# Design review: a minibinder against a LarC family nickel insertion protein

A lone phenylalanine marked one end of the binding site on this target, a LarC family nickel insertion protein from Oscillospiraceae. It sat on a helix that mixed acidic and small nonpolar side chains, and the site extended to strands carrying arginine and lysine. All structures and binding outcomes here were predicted by computation, and none was measured in an assay.

Target sequence: MTDEIIELSCNLDDMTPEGVGFALETLLAEGALDAFTTAIGMKKSRPGVMLTCLCRPEEGEKMARLLLRHTTTLGIRETRCKRYILERSLEERETEYGPVRVKRSEGFGVSREKPEYEDLCRIARERGLSLEEVRKLIK

Starting binder, 92 residues: GIDARIPRDENIADTARAILGVKDEAGDVIKPLWVDATPDGDDFVAHLEQVELDSAYAGQSATLRFTFRDDDGDILGAAEVKIPRSQIRFIN

Modelled complex:
């Protein structure tokens, strides 16, 4: 499937890592779809970070106001993004070592499966195996 | 303690964490904090024993917003809870 999101970005070279971290976690606490930094080189050879926030279009102004409040930026760039998204589901699969939940992702001719980490850990502990050994057994 | 709940669809996610924002009367986030969420029947529940606030905020109302996310970071839902006075510890 597809949807539309917005990406808000600003470049920072005058904040502590803790200050950037606070801003990032505030965006997540306020419902951003994602938030992260990218290391960048700024003019005059200054090291900096680009702080990026992904959010739903209806939350763009809210997230932009949070960025202006919690960072030193004087401006924020907005980009509208179309995303191509796999449908996700969780299924339970019986194995000789008990049930294992499997994350499935499907769409656009792609199909993927990934066992739940906690179920692999349960089997590993119960059988005295490593996680890698369990992954090979239940493939 | 403080409990926040969202409905759980076991066909979508089996694990979750919540990030909470503590908002002052102006709606500003005072303290983001990660809190583990656990399955409880048809719900995910995030539990917090208490909230620590600077004593400068004494006498202000506050609301917790819990944004629940799966282990990939995708949003599962959100809940808001008013903080009971008994669950707030003021520190200097």

Target residues are always identified as such below, and all others belong to the binder. Each trial was built on the current lead, initially the starting binder, and compared with it.

## The binder's loops and the target's basic residues

Trial 1 introduced D28Q/D71S, and binding was predicted to stay about the same. Both loop aspartates had formed salt bridges, D28 with target R69 and D71 with target K103. Their replacements hydrogen-bonded to the same partners, and serine also removed a negative charge near target E116. Neutral polar groups apparently sufficed, but the changes were not kept.

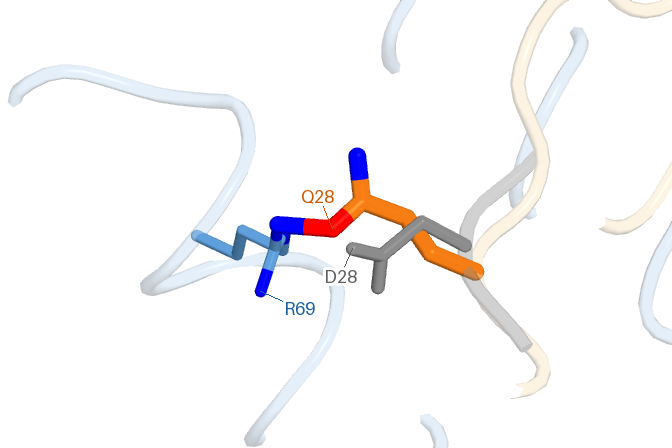
D28Q beside target R69, with the old side chain gray, the new one orange and the target's residues blue. In every panel, a dashed line is a polar contact in that particular model; the text goes by what most predictions agree on, which may be fewer bonds.

With D28L/D74G in trial 2, modelled binding was comparable, and the current lead stood. Leucine still lay against target R69, though without a salt bridge, while glycine at loop position 74 lost nearly all contact with target R88. Exposed ion pairs compete with water, which may explain why these seemed dispensable.

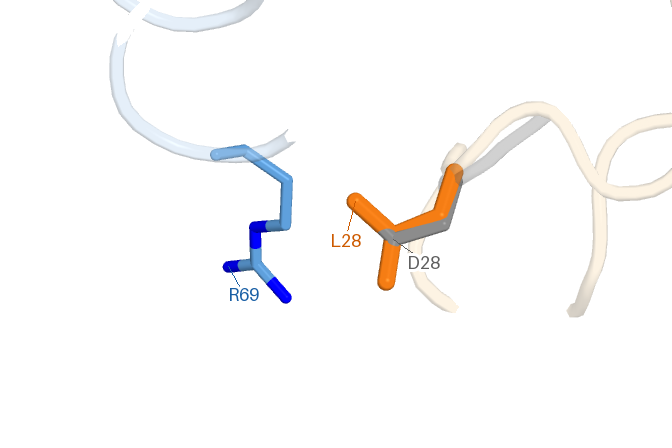
D28L beside target R69.

Given I12V/I75N in trial 3, the binder was expected to bind no differently, so neither loop change was retained. I12 had only brushed target R88 and L90, and valine made no lasting contact. I75 had rested on target G31 and L33, whereas asparagine just grazed the glycine, suggesting that this nonpolar contact contributed little.

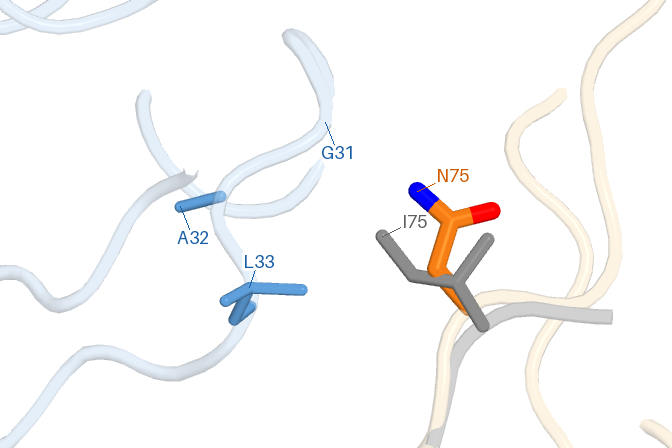
I75N with target G31, A32 and L33.

## The strands facing the target helix

Once D14E/I19R/R65A was made in trial 4, the predicted grip was far looser, and the variant was dropped. D14, in a loop, had paired with target R101. I19 on strand 2 had covered target E25, L28 and A29, and R65 on strand 7 had sat near the like-charged target K62. The variant could not be placed reliably, so its contacts were unknown. Forcing arginine into a snug isoleucine site was a plausible cause, though not an isolated one.

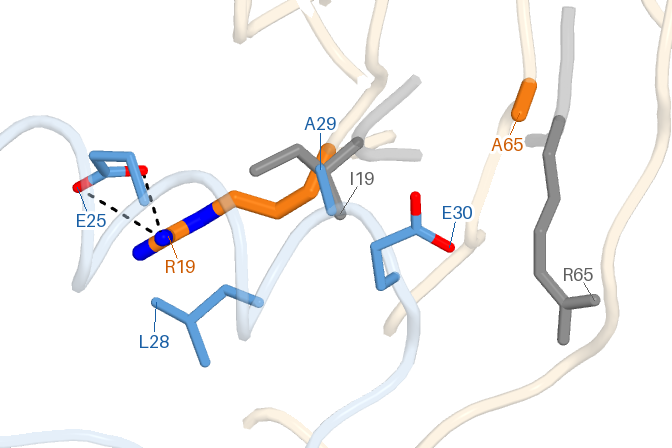
I19R and R65A with target E25, L28, A29 and E30.

What D28Q/I30M/W34R did in trial 5 was reduce predicted binding, leaving the current lead in place. Q28 behaved as in trial 1, and position 30 still only skimmed target F22. On strand 3, R34 gained a salt bridge to target E25, which tryptophan had hardly reached. However, I19 came off target E25, binder R69 stopped lying against target L28, and D72 lost its bridge to target K103 while settling against target R88. The new ion pair apparently could not offset these shifts.

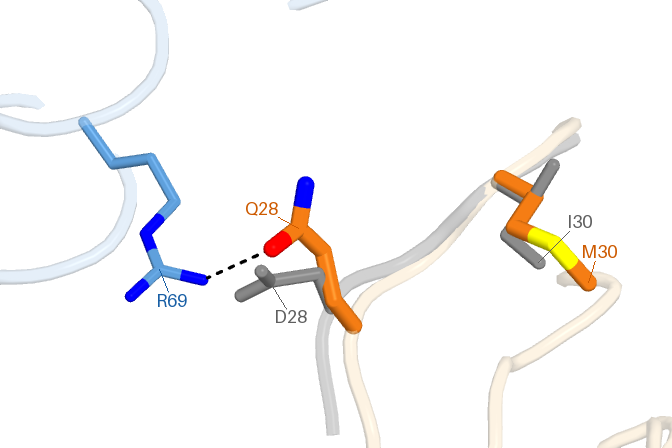
D28Q and I30M, shown with target R69.

## The loop along the target's strands

For E10I/N11K/D14N in trial 6, the model suggested higher affinity than before, and this variant became the current lead. Position 10 remained marginal, and K11 preserved the main-chain hydrogen bond to target L90. N14 gave up the salt bridge with target R101 but lay against both that arginine and target L90. The broader contact may have helped, although no single change could be credited.

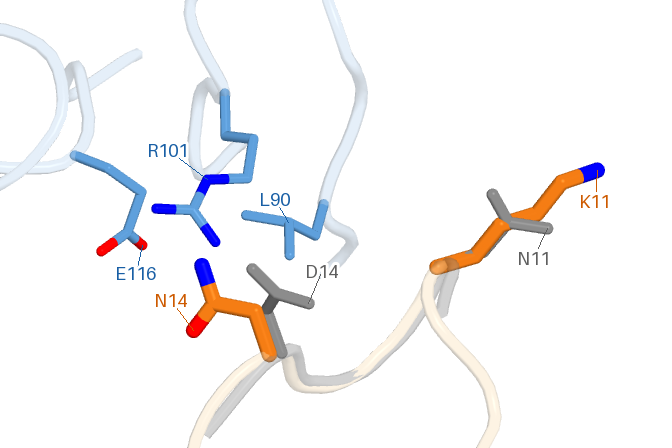
D14N and N11K with target L90, R101 and E116.

## The helix face and its margins

When trial 7 introduced V29T/I75T, binding was predicted to weaken greatly, and the pair was discarded. V29 had reached from a loop onto target T26 and E30, and I75 onto target G31 and L33. No dependable arrangement of the new complex emerged. Since position 75 had accepted a polar residue in trial 3, the hydroxyl at position 29 was the likelier, though unproven, problem.

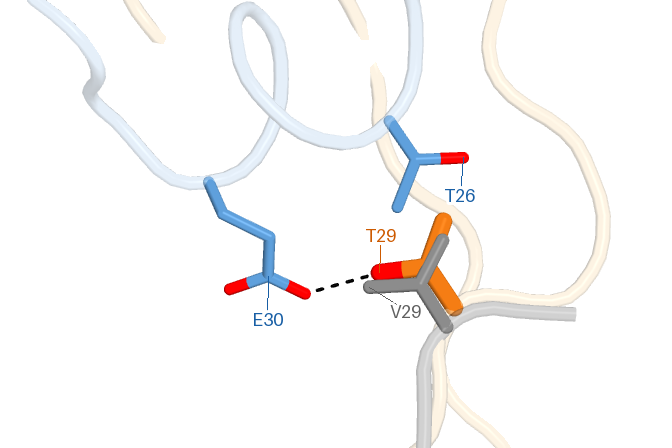
V29T with target T26 and E30.

With V29I/A37V in trial 8, computed binding was comparable, and the current lead stayed. Isoleucine kept valine's contacts and added target A29, while loop position 37 remained out of steady contact. Elsewhere, N14 gained a hydrogen bond to target R101 and moved off target L90. Position 29 seemed to have room for a slightly larger nonpolar group.

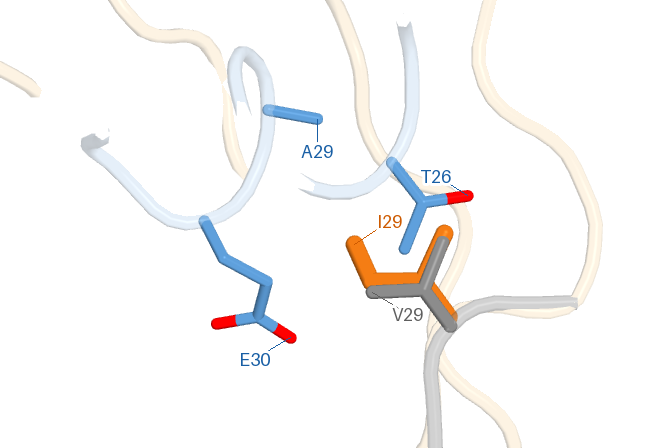
V29I with target T26, A29 and E30.

Given I10D/K23L/P32S in trial 9, the binder was predicted to bind much as before, and nothing was carried forward. Position 10 still only brushed target L90. On strand 2, L23 lost the salt bridge to target E30, but R65 formed one instead. On strand 3, serine exchanged proline's packing against target F22 and E25 for a hydrogen bond to that glutamate. Gains and losses may have cancelled.

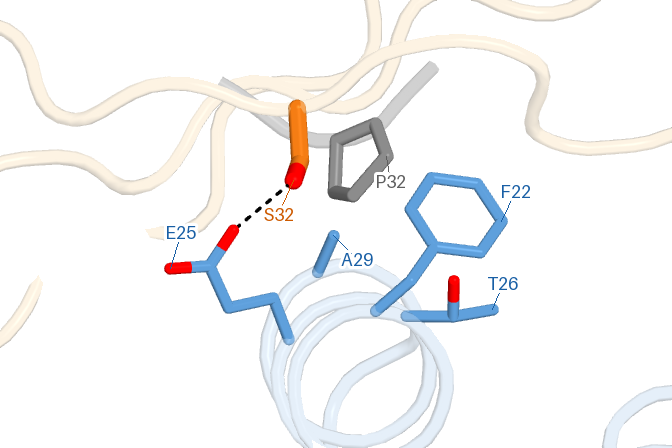
P32S with target F22, E25, T26 and A29.

Once P32V/L33Q was made in trial 10, the modelled grip was far tighter, and the variant became the current lead. V32 retained the packing against target F22 and E25 and extended it to target T26. Position 33 had no steady target contact before or after. Valine favors strands and has the backbone NH that proline lacks, so it may have improved both fit and strand geometry. An indirect contribution from Q33 could not be excluded.

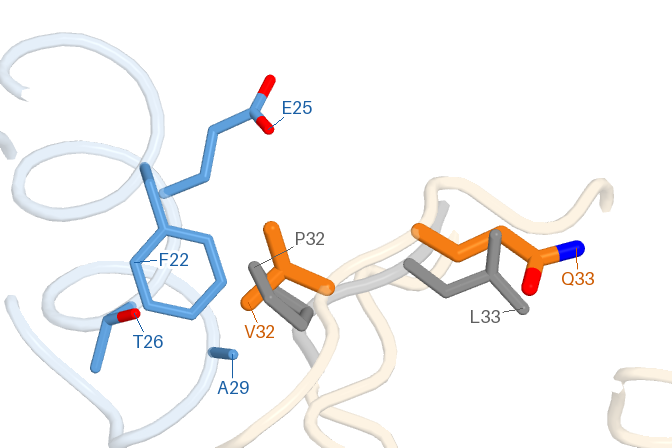
P32V and L33Q with target F22, E25, T26 and A29.

The effect of K11N/V32P in trial 11 was to reduce predicted binding, so neither reversion was kept. The main-chain bond from position 11 to target L90 survived. Proline no longer reached target T26, and R65 lost both its hydrogen bond to the target A29 backbone and its packing against target E30. This supported a role for V32 without separating it from K11.

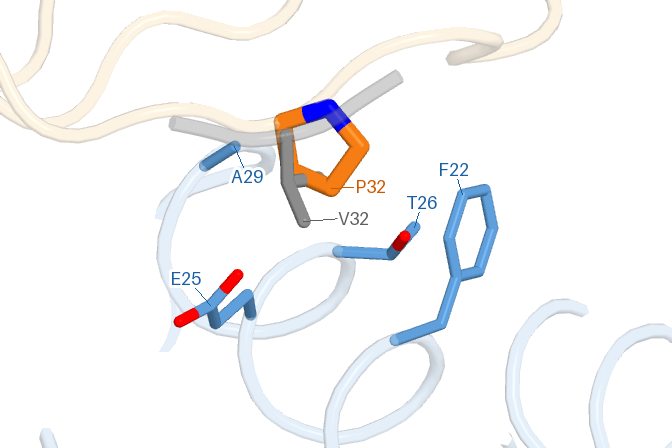
V32P with target F22, E25, T26 and A29.

For D28Y/V32P in trial 12, the model suggested far lower affinity, and the current lead was retained. Proline again lost target T26, R65 came away from target E30, and tyrosine lay against target R69 in place of a salt bridge. Position 28 had shed its charge harmlessly before, so tyrosine's bulk may have compounded the effect of proline. The contacts alone did not explain the size of the drop.

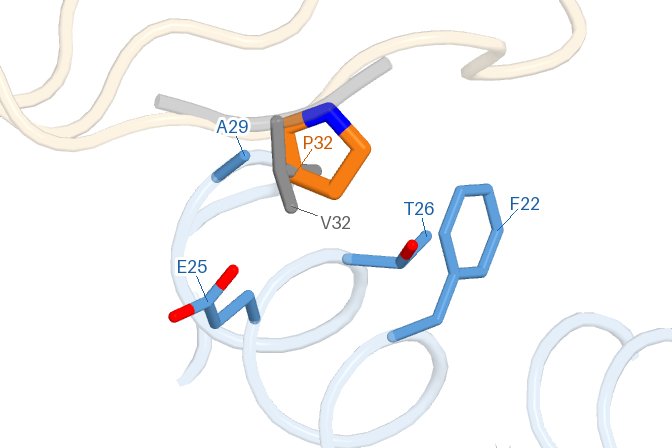
V32P, shown with target F22, E25, T26 and A29.

## The end of the helix and the neighboring basic patch

When trial 13 introduced I10V/D74K/I75L, predicted binding stayed about the same, and the changes were set aside. Position 10 remained peripheral, and L75 only grazed target G31 and L33. K74 lay against target R88 despite their matching charges. Tolerance of this charge reversal suggested again that the D74 salt bridge mattered little.

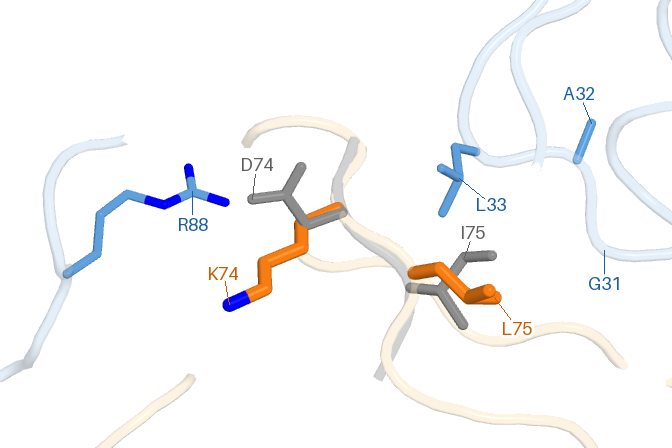
I75L and D74K with target G31, A32, L33 and R88.

With W34N/R65F in trial 14, binding was expected to be poorer, and the variant was dropped. In the current lead, W34 hydrogen-bonded to target E25, but the shorter asparagine made no lasting contact. F65 rested on target A29 and E30 but could not supply arginine's hydrogen bond to the backbone. I19 also came off target E25, as in trial 5, hinting that tryptophan helped support that packing.

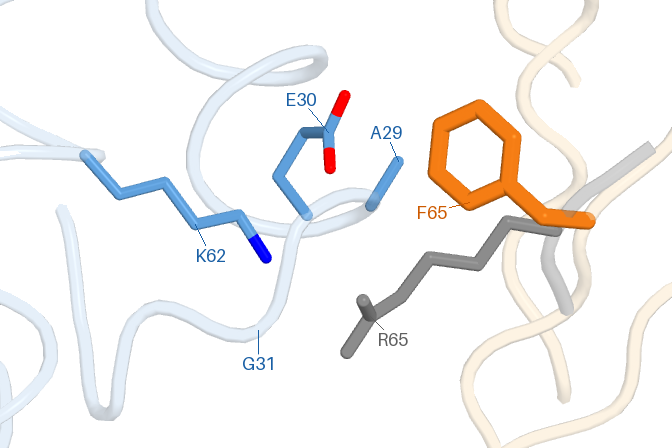
R65F with target A29, E30, G31 and K62.

Given L20S/R69W in trial 15, the binder was predicted to bind worse, and the current lead stood. Position 20 on strand 2 scarcely met target A29 either way. Binder R69 on strand 7 had hydrogen-bonded to the backbone of target L28, A32 and L33, whereas tryptophan merely leaned on the leucines. V32 also lost target T26. Arginine suits the carbonyls left exposed where a helix ends, so losing those bonds was the likely cost.

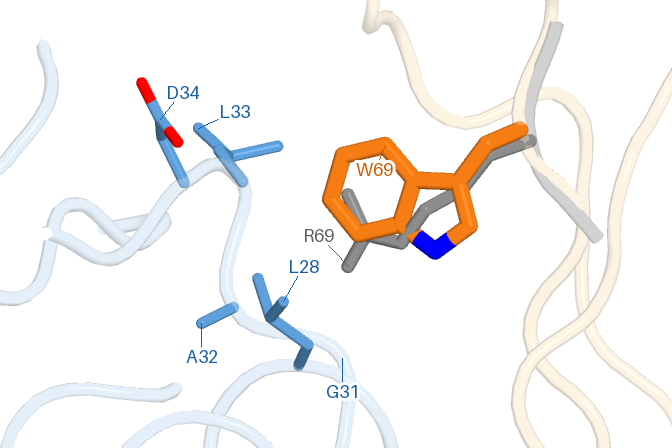
Binder R69W with target L28, G31, A32, L33 and D34.

Once K23I/D74P/I75L was made in trial 16, the computed grip was looser, and the changes were rejected. R65 again took over the bridge from position 23 to target E30, this time losing its bond to target A29, and L75 only brushed target G31. P74 lay against target R88 without an ion pair, while D71 lost its bridge to target K103 and D72 its bridge to target R88. Because glycine and lysine had been tolerated at position 74, proline's rigidity may have distorted the acidic loop.

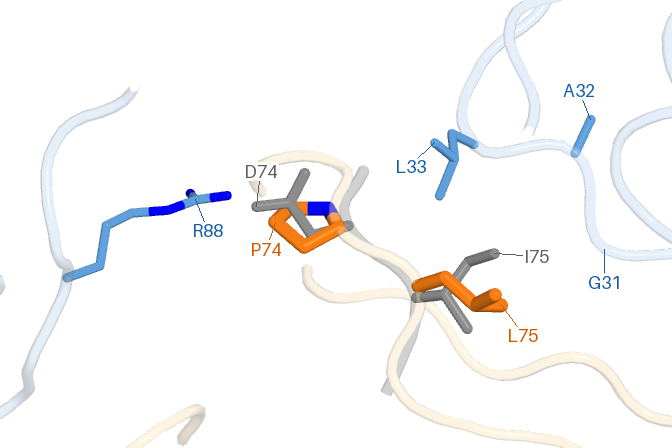
I75L and D74P with target G31, A32, L33 and R88.

What D28V/D72L/D74A did in trial 17 was reduce modelled binding, and it was not kept. V28 touched target R69 without a salt bridge, and L72 and A74 hardly reached target R88. D72 had paired with both target R88 and K103. Its loss was the most plausible cause, since positions 28 and 74 had been neutralized together in trial 2 at no apparent cost.

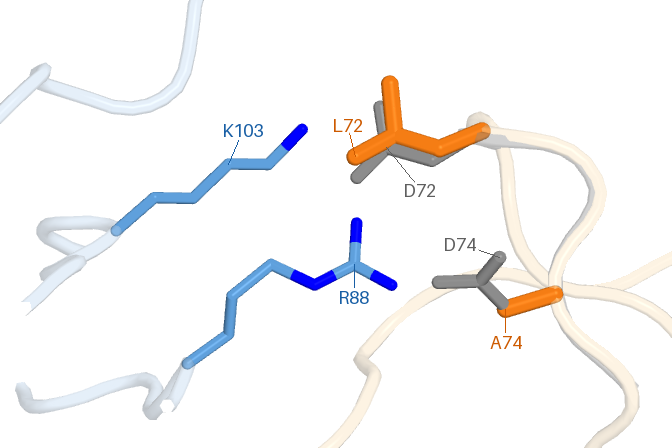
D72L and D74A with target R88 and K103.

## The surface around target F22

For K11Q/V32L in trial 18, the model suggested lower affinity than before, leaving the current lead unchanged. Q11 kept the main-chain bond to target L90, and L32 met target F22, E25 and T26 just as valine had, so the contacts offered no explanation. Leucine's different shape or the loss of lysine's charge could have been responsible.

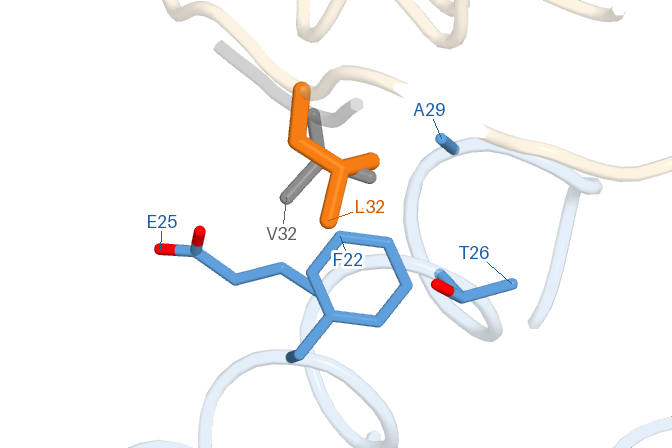
V32L with target F22, E25, T26 and A29.

## The whole interface

The best design came from trial 10 and carried E10I/N11K/D14N/P32V/L33Q. It was predicted to bind far better than the starting binder, with a confidently modelled interface.

Final binder: GIDARIPRDIKIANTARAILGVKDEAGDVIKVQWVDATPDGDDFVAHLEQVELDSAYAGQSATLRFTFRDDDGDILGAAEVKIPRSQIRFIN

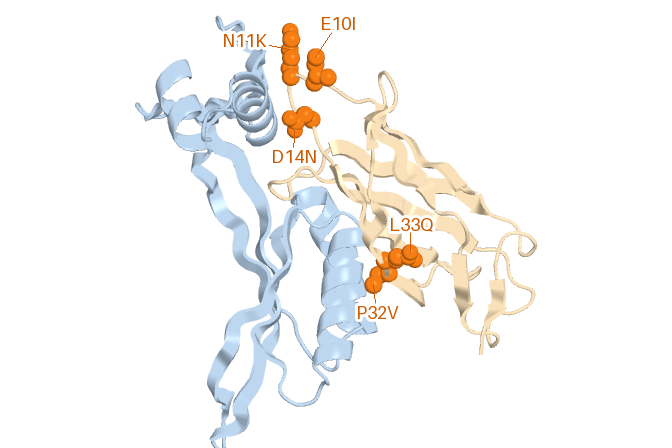
The final complex, with the target pale blue, the binder pale orange and the side chains that differ from the start as orange spheres.

The predictions favored compact, branched nonpolar side chains along the helix from target F22 to E30: isoleucine at binder position 19, valine or isoleucine at 29, and valine at 32. Around these, they favored hydrogen-bond donors, with W34 reaching target E25 and binder R65, T67 and R69 engaging the backbone at the helix end. Against the target's strands, the preferred arrangement had the K11 main chain and N14 on target L90, and an acidic D72 pairing with target R88 and K103.

Binder positions 10, 23, 28, 71, 74 and 75 accepted some substitutions. The predictions disfavored variants with arginine at 19, tyrosine at 28, threonine at 29, proline or leucine in place of V32, proline at 74, or replacements for binder W34, R69 or D72. Every trial combined changes, so these single-position preferences remained inferences.